A tryptophan held at the surface, ringed by small polar residues and by charges of both signs, gives this site its character. It belongs to the Ribonuclease H1 N-terminal domain-containing protein of the mushroom *Boletus edulis*, and the binder set against it is a 75-residue minibinder. Both the structures and the verdicts on binding described here come out of computation; none has been measured.

Target sequence: MPVVTAPPVPTLLDSPVTTVKVNGQTIYRKTYKGTDFDVPKEDSEGPFYVITKGYRIGIIDNWGVASDAVTGVSGAVFCKVDTMEAALAKMLRAIDSKAAKVLEKK

Starting binder sequence: SAEKKRLKIKLHIGMNKQDVEELRANGKSADKLEALIKEYEEQLKNADSEAELQKLLNEATKELDKQARAEKKKN

Backbone model:
Amino acid sequence: MPVVTAPPVPTLLDSPVTTVKVNGQTIYRKTYKGTDFDVPKEDSEGPFYVITKGYRIGIIDNWGVASDAVTGVSGAVFCKVDTMEAALAKMLRAIDSKAAKVLEKK
Amino acid sequence: SAEKKRLKIKLHIGMNKQDVEELRANGKSADKLEALIKEYEEQLKNADSEAELQKLLNEATKELDKQARAEKKKN
Repeated sequence: MPVVTAPPVPTLLDSPVTTVKVNGQTIYRKTYKGTDFDVPKEDSEGPFYVITKGYRIGIIDNWGVASDAVTGVSGAVFCKVDTMEAALAKMLRAIDSKAAKVLEKK
Repeated sequence: SAEKKRLKIKLHIGMNKQDVEELRANGKSADKLEALIKEYEEQLKNADSEAELQKLLNEATKELDKQARAEKKKN
């Protein structure tokens, strides 16, 4: 049987990781099809909070930080997943379907 | 603010209630996770100050995620 290659999610994101400081903390970001999104440190073991609609979008491994992106805003879309691969798949699917959106603060 | 922290706790609890539903849909036990959710819902009802809510947010986040992970590894 032919070996089905794993989705090339990490390989498709072979762009450089950029860093941004938010509230004095370093945030890592990747870009996919012109959309920037947060990623956790490479060695993160989760849990992974995937935010596709919120004040920020991306994959964050800390609820204290992730909840700031989704509280007080109508229409936030987010979930918790157990693996970085599942998190990336959800984020990239949202970008591909044009469902990913940074929501405005009031 | 206290209102914001209360909402953060409620949202996190909601995600763990989804974990209960998914575990049971897959034939796995979620009784311990559900019991822990109910405990924190009661504590949320009784917490009033921002300091109490911050402590509850930190504790509930840690313990619920830990229990949910434990239930997913079982069975």

The tryptophan is the target's W63, at the start of a helical stretch that also carries G64, S67 and D68. Around it lie Y49, F78 and K80 on strands, and E45, P47, T71 and D82 in loops. In the starting model, the binder covers this surface with two helices. From helix 1, L7 packs on T71, while L11, H12 and M15 gather around W63. K8 pairs its charge with D68, and its backbone hydrogen-bonds to W63. N16 and D19 both reach K80. From helix 3, T61 packs on W63, D65 meets P47, Y49 and K80, and K72 forms a salt bridge with D82. This design is the first current lead, and each round is compared with the lead of its moment.

## Round 1: K8E/R69E

K8E and R69E are made together, and their predicted consequence for complex formation with the target is a large loss. The current lead stays as it was. In the lead, the binder's K8 sits in helix 1 against S67 and D68 of the target, while R69, in helix 3, only grazes E45. Both changes replace a base with an acid facing a target acid, so repulsion is a plausible reason. The model reaches no arrangement it trusts, however, and the pair cannot say which change matters more.

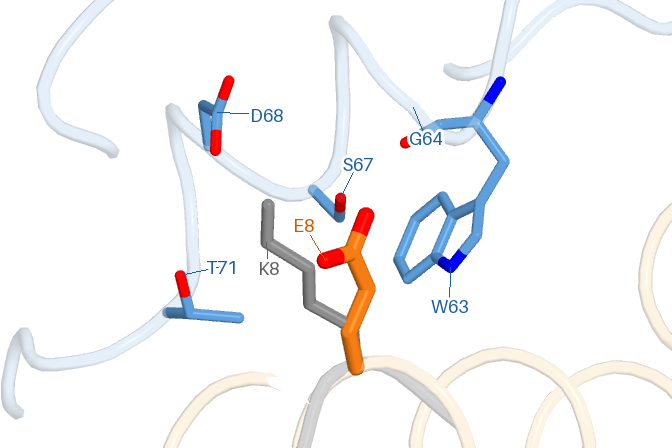
Close-up of K8E laid onto the earlier design's pose, with the old side chain in gray, the new one in orange and the target's W63, G64, S67, D68 and T71 in blue. Only one of the repeated predictions is pictured each time, with dashes for its possible hydrogen bonds; the text goes by what most predictions agree on, which may be fewer bonds.

## Round 2: T61Q/K73R

For T61Q/K73R, the model expects binding to fall, and the current lead is kept. T61 lies in helix 3 and packs on the target's W63. Q61 keeps that packing and adds side-chain hydrogen bonds to the backbone of W63 and G64. At the far end of the same helix, K73 has no lasting partner, and R73 does little more than brush E45. Elsewhere, the binder's K8 gains packing on D68. On paper the interface grows, so the contacts do not explain the loss.

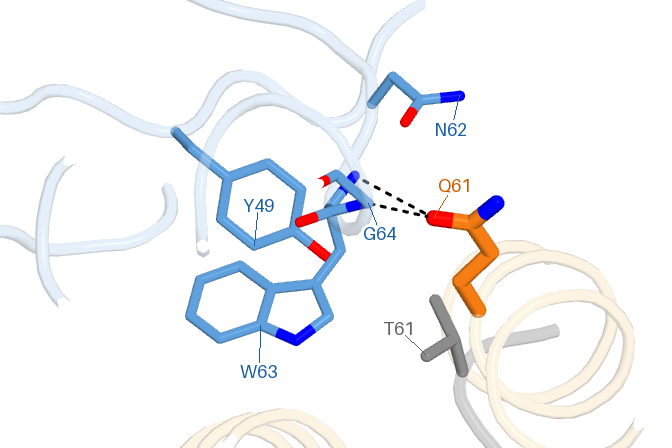
Close-up of T61Q, with Y49, N62, W63 and G64 of the target drawn.

## Round 3: K8E

With K8E alone, the association of this binder with the target seems, in the model, to deteriorate severely, and the current lead stands. This round isolates one half of round 1: the acid at position 8 is enough to produce a large predicted loss without any help from position 69. The lysine it replaces has a salt bridge with D68. A glutamate would set like charges against each other there, which probably accounts for much of the damage. Again no dependable pose emerges, so the new contacts cannot be read.

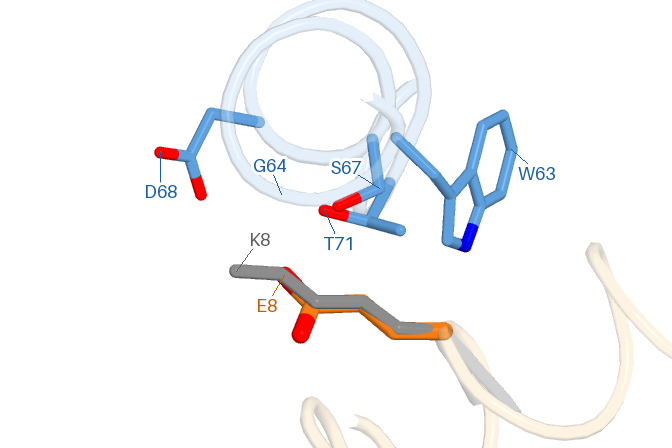
Close-up of K8E as a single change, laid onto the earlier design's pose, with W63, G64, S67, D68 and T71 of the target drawn.

## Round 4: Q18E/L23I

The effect on affinity of Q18E/L23I is predicted to be beneficial, and the design carrying both becomes the current lead. Both positions are in helix 1, and neither side chain has a steady contact with the target before or after. What shifts is M15, which now also packs on C79 and K80 of the target. That extra packing may contribute, but the contacts give no direct account of the gain, nor do they divide it between the two changes.

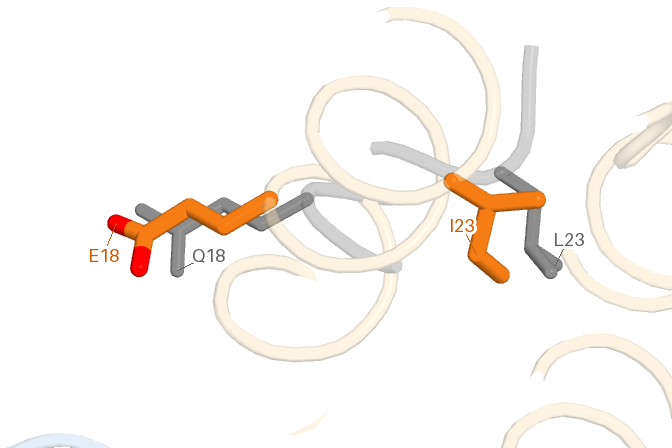
Close-up of Q18E and L23I, where no target residue is close enough to be drawn.

## Round 5: K8R/D65E/K72R

It is through K8R/D65E/K72R that the binder is modified here, and its modelled affinity for the target falls sharply. The current lead is retained. All three changes preserve charge while altering the size or shape of the side chain. In the lead, K8 pairs with D68 and packs on S67 and T71; D65 bridges to K80 and hydrogen-bonds to Y49; K72 pairs with D82. The altered binder has no reliable pose. One inference is that the right charge is not sufficient when the side chain's dimensions change, though three simultaneous changes leave the responsible position unknown.

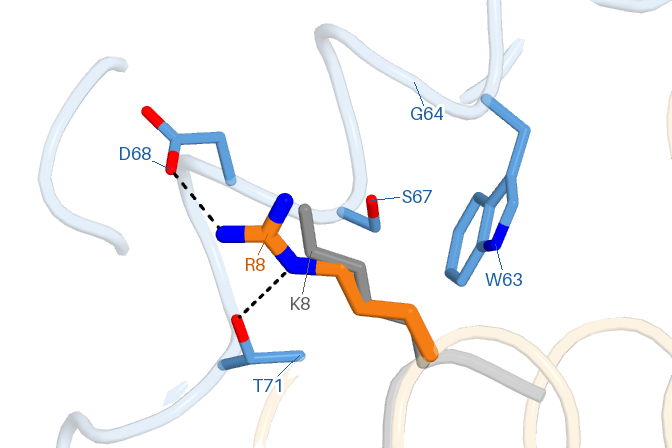
Close-up of K8R, with W63, G64, S67, D68 and T71 of the target drawn.

## Round 6: K4R/T61E

K4R and T61E enter together, and the predicted consequence for complex formation is a loss, so the current lead does not change. Near the start of helix 1, K4 has only a glancing contact with T71. R4 packs on T71, hydrogen-bonds to its side chain, and reaches the backbone of both D68 and T71. In helix 3, E61 keeps the packing on W63 and adds a hydrogen bond to that residue's backbone. Against these gains, H12 loses its packing on Y49 and M15 loses C79. Those losses may weigh on the result, but the pair does not show which change brings them.

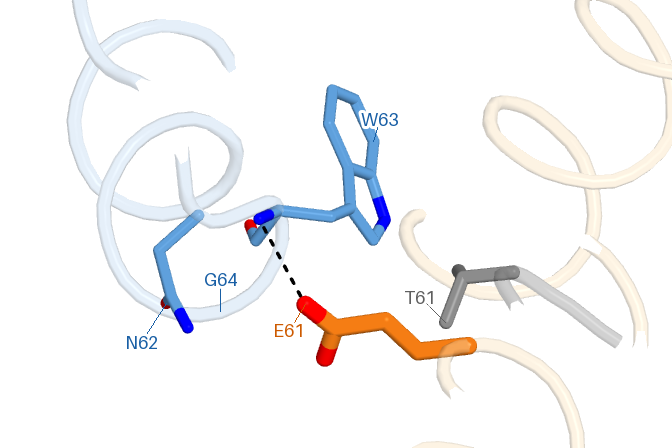
Close-up of T61E, with N62, W63 and G64 of the target drawn.

## Round 7: K4R/N16L/K74A

For K4R/N16L/K74A, the model expects binding to rise, and this triple change is carried forward as the new current lead. R4 again forms hydrogen bonds to T71 and to the backbone of D68 and T71. L16 gives up the hydrogen bond that N16 made to K80, and position 74, in the binder's terminal loop, touches nothing in either form. R69 now packs on E45 and hydrogen-bonds to the backbone of G46. There are costs too: H12 loses Y49, L11 loses F78, and E22 comes close to D82, an acid near an acid. The new polar contacts of R4 are a likely part of the gain, but no round separates the three changes.

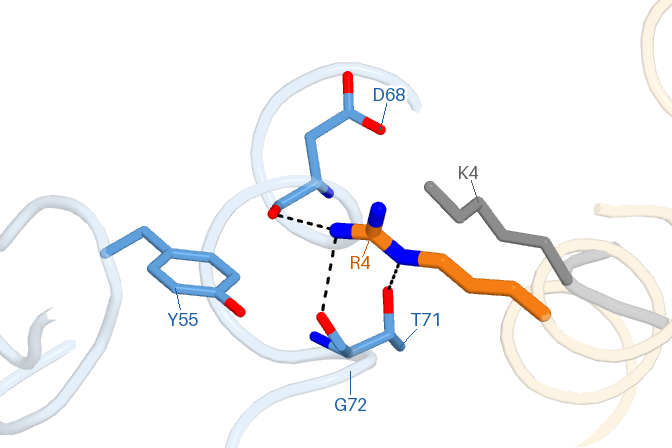
Close-up of K4R, with Y55, D68, T71 and G72 of the target drawn.

## Round 8: L11Y/D19G

With L11Y/D19G, the association of this binder with the target seems, by prediction, to deteriorate greatly. The current lead holds its place. Both positions are in helix 1: L11 packs on W63, and D19 forms a salt bridge with K80 while lying near the like-charged D82. Glycine has no side chain with which to pair with K80, so a lost charge contact may contribute. The tyrosine could equally be at fault, and the model offers no trustworthy pose to decide between them.

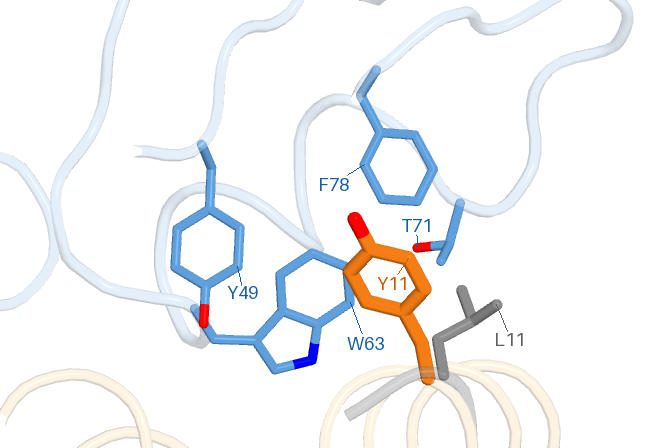
Close-up of L11Y laid onto the earlier design's pose, with Y49, W63, T71 and F78 of the target drawn.

## Round 9: L57E/T61A/K72N

The effect on affinity of L57E/T61A/K72N is predicted to be strongly detrimental, and the current lead is unchanged. All three positions line helix 3. L57 lies lightly against W63, G64 and S67; T61 now packs on N62; K72 pairs with D82 despite the nearby K80. Asparagine cannot replace lysine's positive charge opposite D82, which is one plausible source of the loss. The round does not isolate it from the other two, and the pose is too uncertain to help.

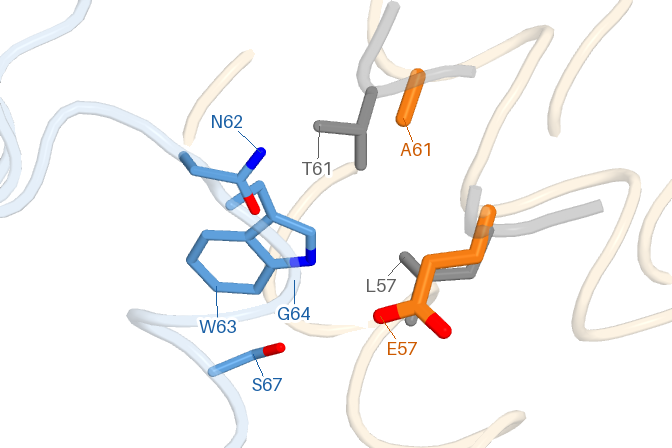
Close-up of L57E and T61A, with N62, W63, G64 and S67 of the target drawn.

## Round 10: T61E

It is through T61E alone that the binder is modified, and its predicted affinity for the target falls. The current lead stays. T61 packs on N62 in the lead; E61 instead packs on W63 and hydrogen-bonds to the backbone of G64. K8 loses its packing on T71. The glutamate therefore costs binding in the model without the company of any other change, even though its own contacts look richer. Those contacts do not explain why.

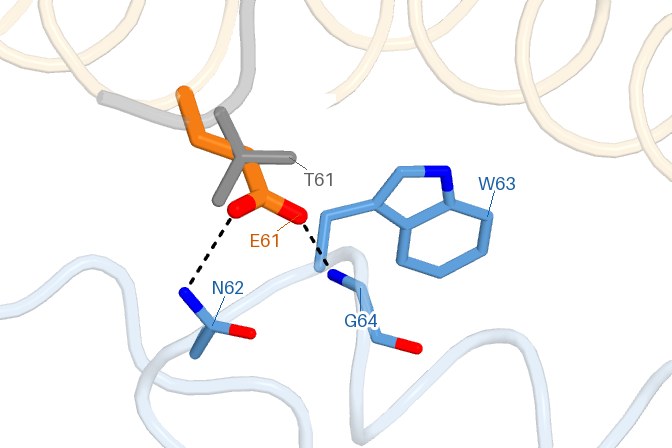
Close-up of T61E as a single change, with N62, W63 and G64 of the target drawn.

## Round 11: T61Y/K73Y

T61Y and K73Y are introduced together, with a large predicted loss as the consequence for complex formation. The current lead remains. Y61 keeps the packing on N62 and adds a hydrogen bond to it. Y73 gives up the salt bridge that K73 makes with E45 and hydrogen-bonds to D82 instead. R69 also loses E45 and the backbone of G46. With both basic partners of E45 gone at once, the weaker charge pairing there may be part of the reason, although the two changes remain unseparated.

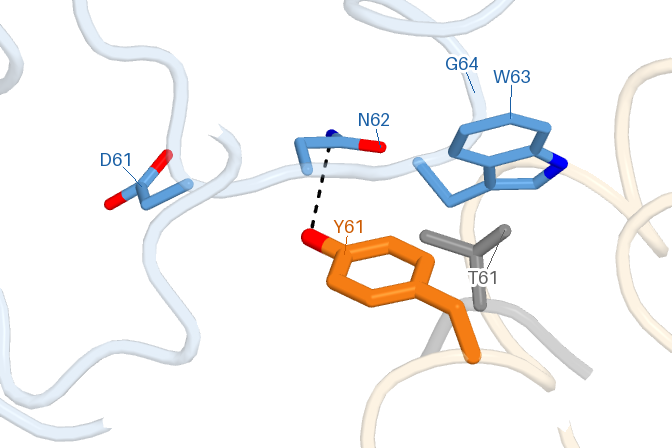
Close-up of T61Y, with D61, N62, W63 and G64 of the target drawn.

## Round 12: L57M

For L57M, the model expects binding to hold, and the current lead is kept. The leucine in helix 3 makes only light contact with W63, G64 and S67, whereas M57 packs properly on W63. At the same time, R4 loses its hydrogen bonds to T71 and to the backbone of D68 and T71. Better nonpolar contact in one place and lost polar contact in another may roughly cancel.

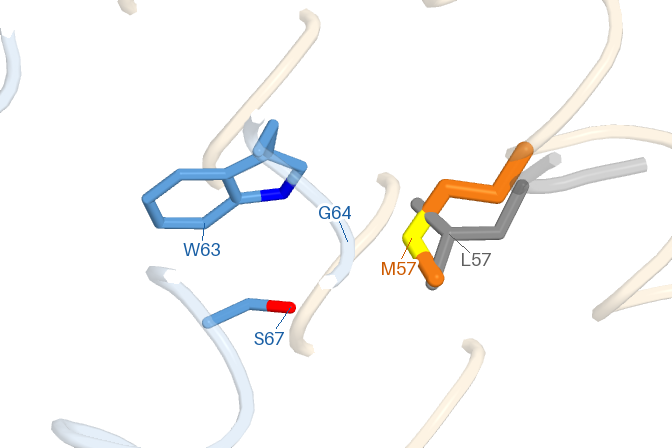
Close-up of L57M, with W63, G64 and S67 of the target drawn.

## Round 13: A2S/H12F/R69A

With A2S/H12F/R69A, the association of this binder with the target seems, in the model, to deteriorate badly, and the current lead stands. A2 has no steady contact to lose. H12 packs on W63, and phenylalanine would at least keep an aromatic ring there. R69 packs on E45 and hydrogen-bonds to the backbone of G46, and alanine is too short and nonpolar to do the same. That is a possible reason, but the model finds no convincing pose and the three changes cannot be told apart.

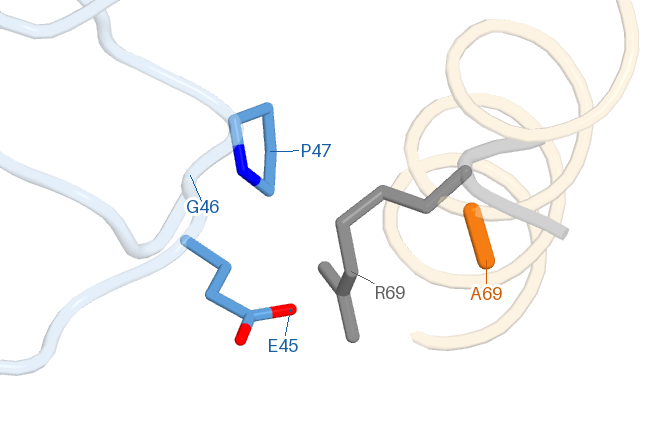
Close-up of R69A, with E45, G46 and P47 of the target drawn.

## Round 14: D48T/D65N/K73R

The effect on affinity of D48T/D65N/K73R is predicted to be negligible, so the current lead is not replaced. Position 48 lies in a loop away from the target. N65 keeps the packing that D65 has on P47 and gains a hydrogen bond to Y49. R73 merely skims E45, where K73 has a salt bridge. A polar contact gained and a charge contact weakened may balance out.

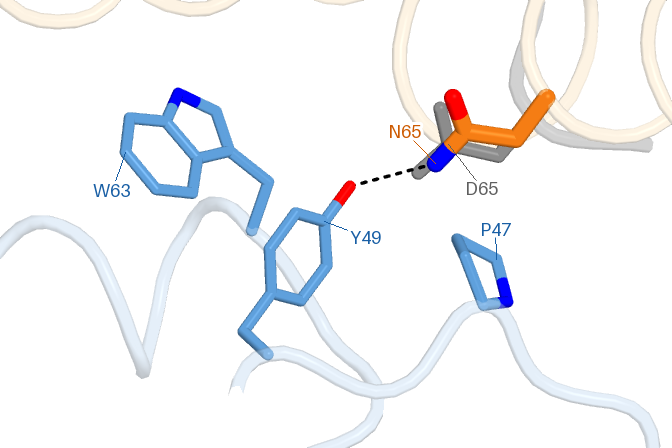
Close-up of D65N, with P47, Y49 and W63 of the target drawn.

## Round 15: L11I/E22G/L57R

It is through L11I/E22G/L57R that the binder is modified, and its modelled affinity for the target falls steeply. The current lead stays. I11 still packs on W63, G22 removes an acid from the vicinity of D82, and R57 hydrogen-bonds to S67. R4 loses its hydrogen bonds to T71 and to the backbone of D68 and T71, but the same loss accompanies an unchanged prediction in round 12. The contacts therefore leave this large drop unexplained.

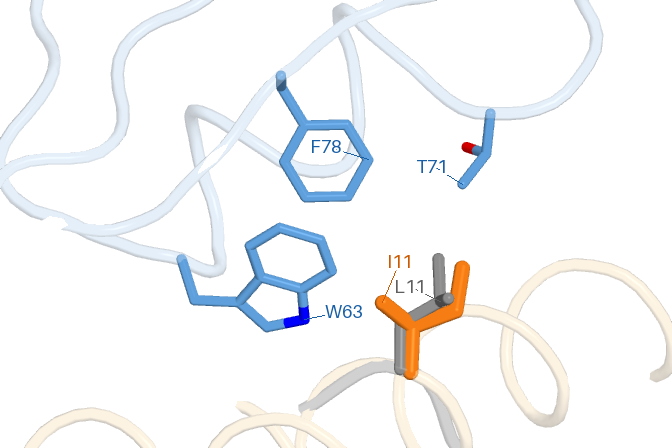
Close-up of L11I, with W63, T71 and F78 of the target drawn.

## Round 16: L11M/E22L/R69L

L11M, E22L and R69L are combined, and their predicted consequence for complex formation is no real difference. The current lead remains. M11 packs on T71 and F78 as well as W63. L22 takes a negative charge away from D82. L69 packs on G46 but gives up E45 and the hydrogen bond to the G46 backbone, and R4 loses its hydrogen bonds once more. Wider nonpolar contact may be paying for the lost polar ones.

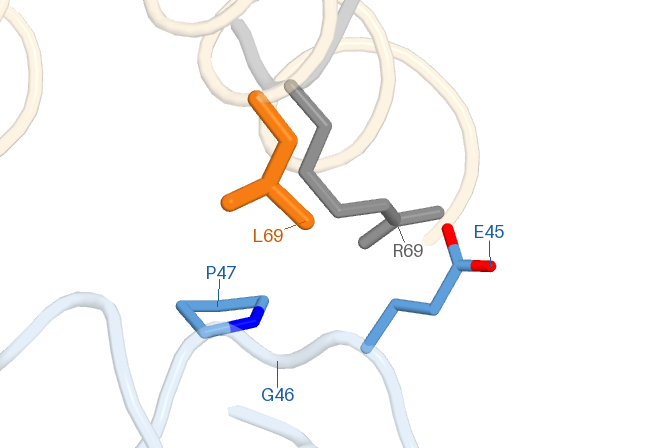
Close-up of R69L, with E45, G46 and P47 of the target drawn.

## Round 17: E22R/L57I/K72H

For E22R/L57I/K72H, the model expects binding to fall heavily, and the current lead is retained. E22 lies near the like-charged D82, so an arginine might have been expected to help. K72 pairs with D82 from helix 3, and histidine, which is mostly uncharged at neutral pH, is a weaker partner for an acid. That may contribute, but L57I changes at the same time and no pose is reliable enough to apportion the loss.

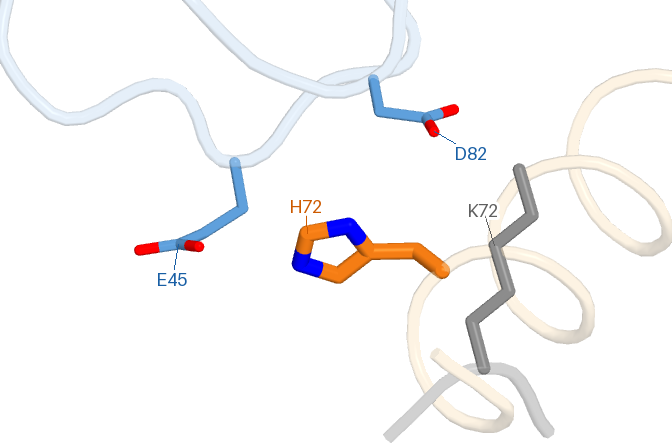
Close-up of K72H, with E45 and D82 of the target drawn.

## Round 18: L11Q

With L11Q, the association of this binder with the target seems, by prediction, to improve, and the change is carried forward into a new current lead. L11 packs on W63 from the middle of helix 1. Q11 keeps that packing, adds packing on T71, and hydrogen-bonds to T71. In exchange, R4 loses its packing on T71 and its hydrogen bond to that side chain, and K8 loses its packing on D68. A polar side chain beside a polar threonine is a reasonable explanation, and here a single change accounts for the whole gain.

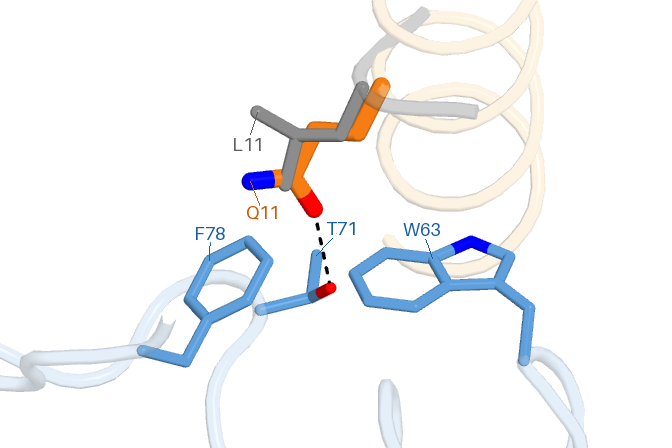
Close-up of L11Q, with W63, T71 and F78 of the target drawn.

## The final design

This last lead is the best design overall, and it is predicted to bind far better than the start. It carries K4R, L11Q, N16L, Q18E, L23I and K74A.

Final binder sequence: SAERKRLKIKQHIGMLKEDVEEIRANGKSADKLEALIKEYEEQLKNADSEAELQKLLNEATKELDKQARAEKKAN

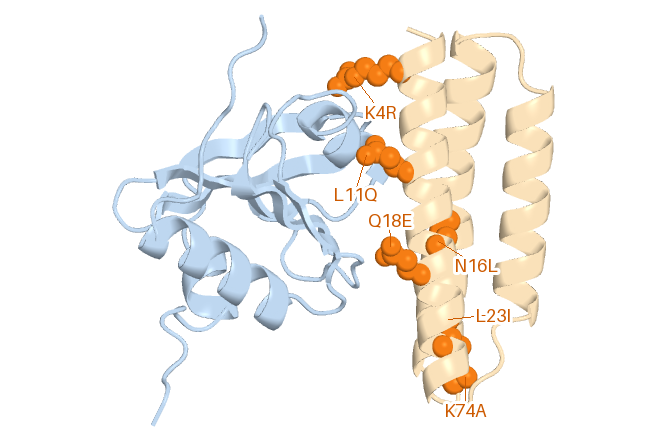
The whole final complex, with the target in pale blue, the binder in pale orange and the side chains that differ from the start as orange spheres.

## What this target asks of a binder

The predictions favor a helix 1 that surrounds W63 while answering the polar and charged residues beside it. Position 8 asks for lysine, opposite D68: an acid there is severely damaging by itself, and arginine appears only within a failing trio. Position 11 favors glutamine, which serves both W63 and T71. Methionine is tolerated in company, while tyrosine and isoleucine occur only in combinations that lose heavily. Arginine at position 4 makes good polar contacts with D68 and T71, but its benefit is never isolated. L7, H12 and M15 complete the packing; of these, only H12 is varied, in a losing trio.

Helix 3 seems to want a modest side chain at position 61. Glutamate loses there even alone, and glutamine, alanine and tyrosine all sit in losing combinations, so extra hydrogen bonds at this position are no promise of stronger binding. Leucine at 57 can become methionine without predicted cost, while glutamate, arginine and isoleucine appear only in heavy losses.

Charge should be matched around the rim. Lysine at 72 suits D82, and every round that replaces it loses heavily, though always alongside other changes. D19 suits K80, and R69 suits E45, although leucine at 69 is tolerated in one combination. Asparagine at 65 is likewise tolerated in company. The clearest thing to avoid is an acid facing D68. Beyond that, the predictions favor judging a change by the whole interface, because a new contact in one place often comes with a lost one elsewhere.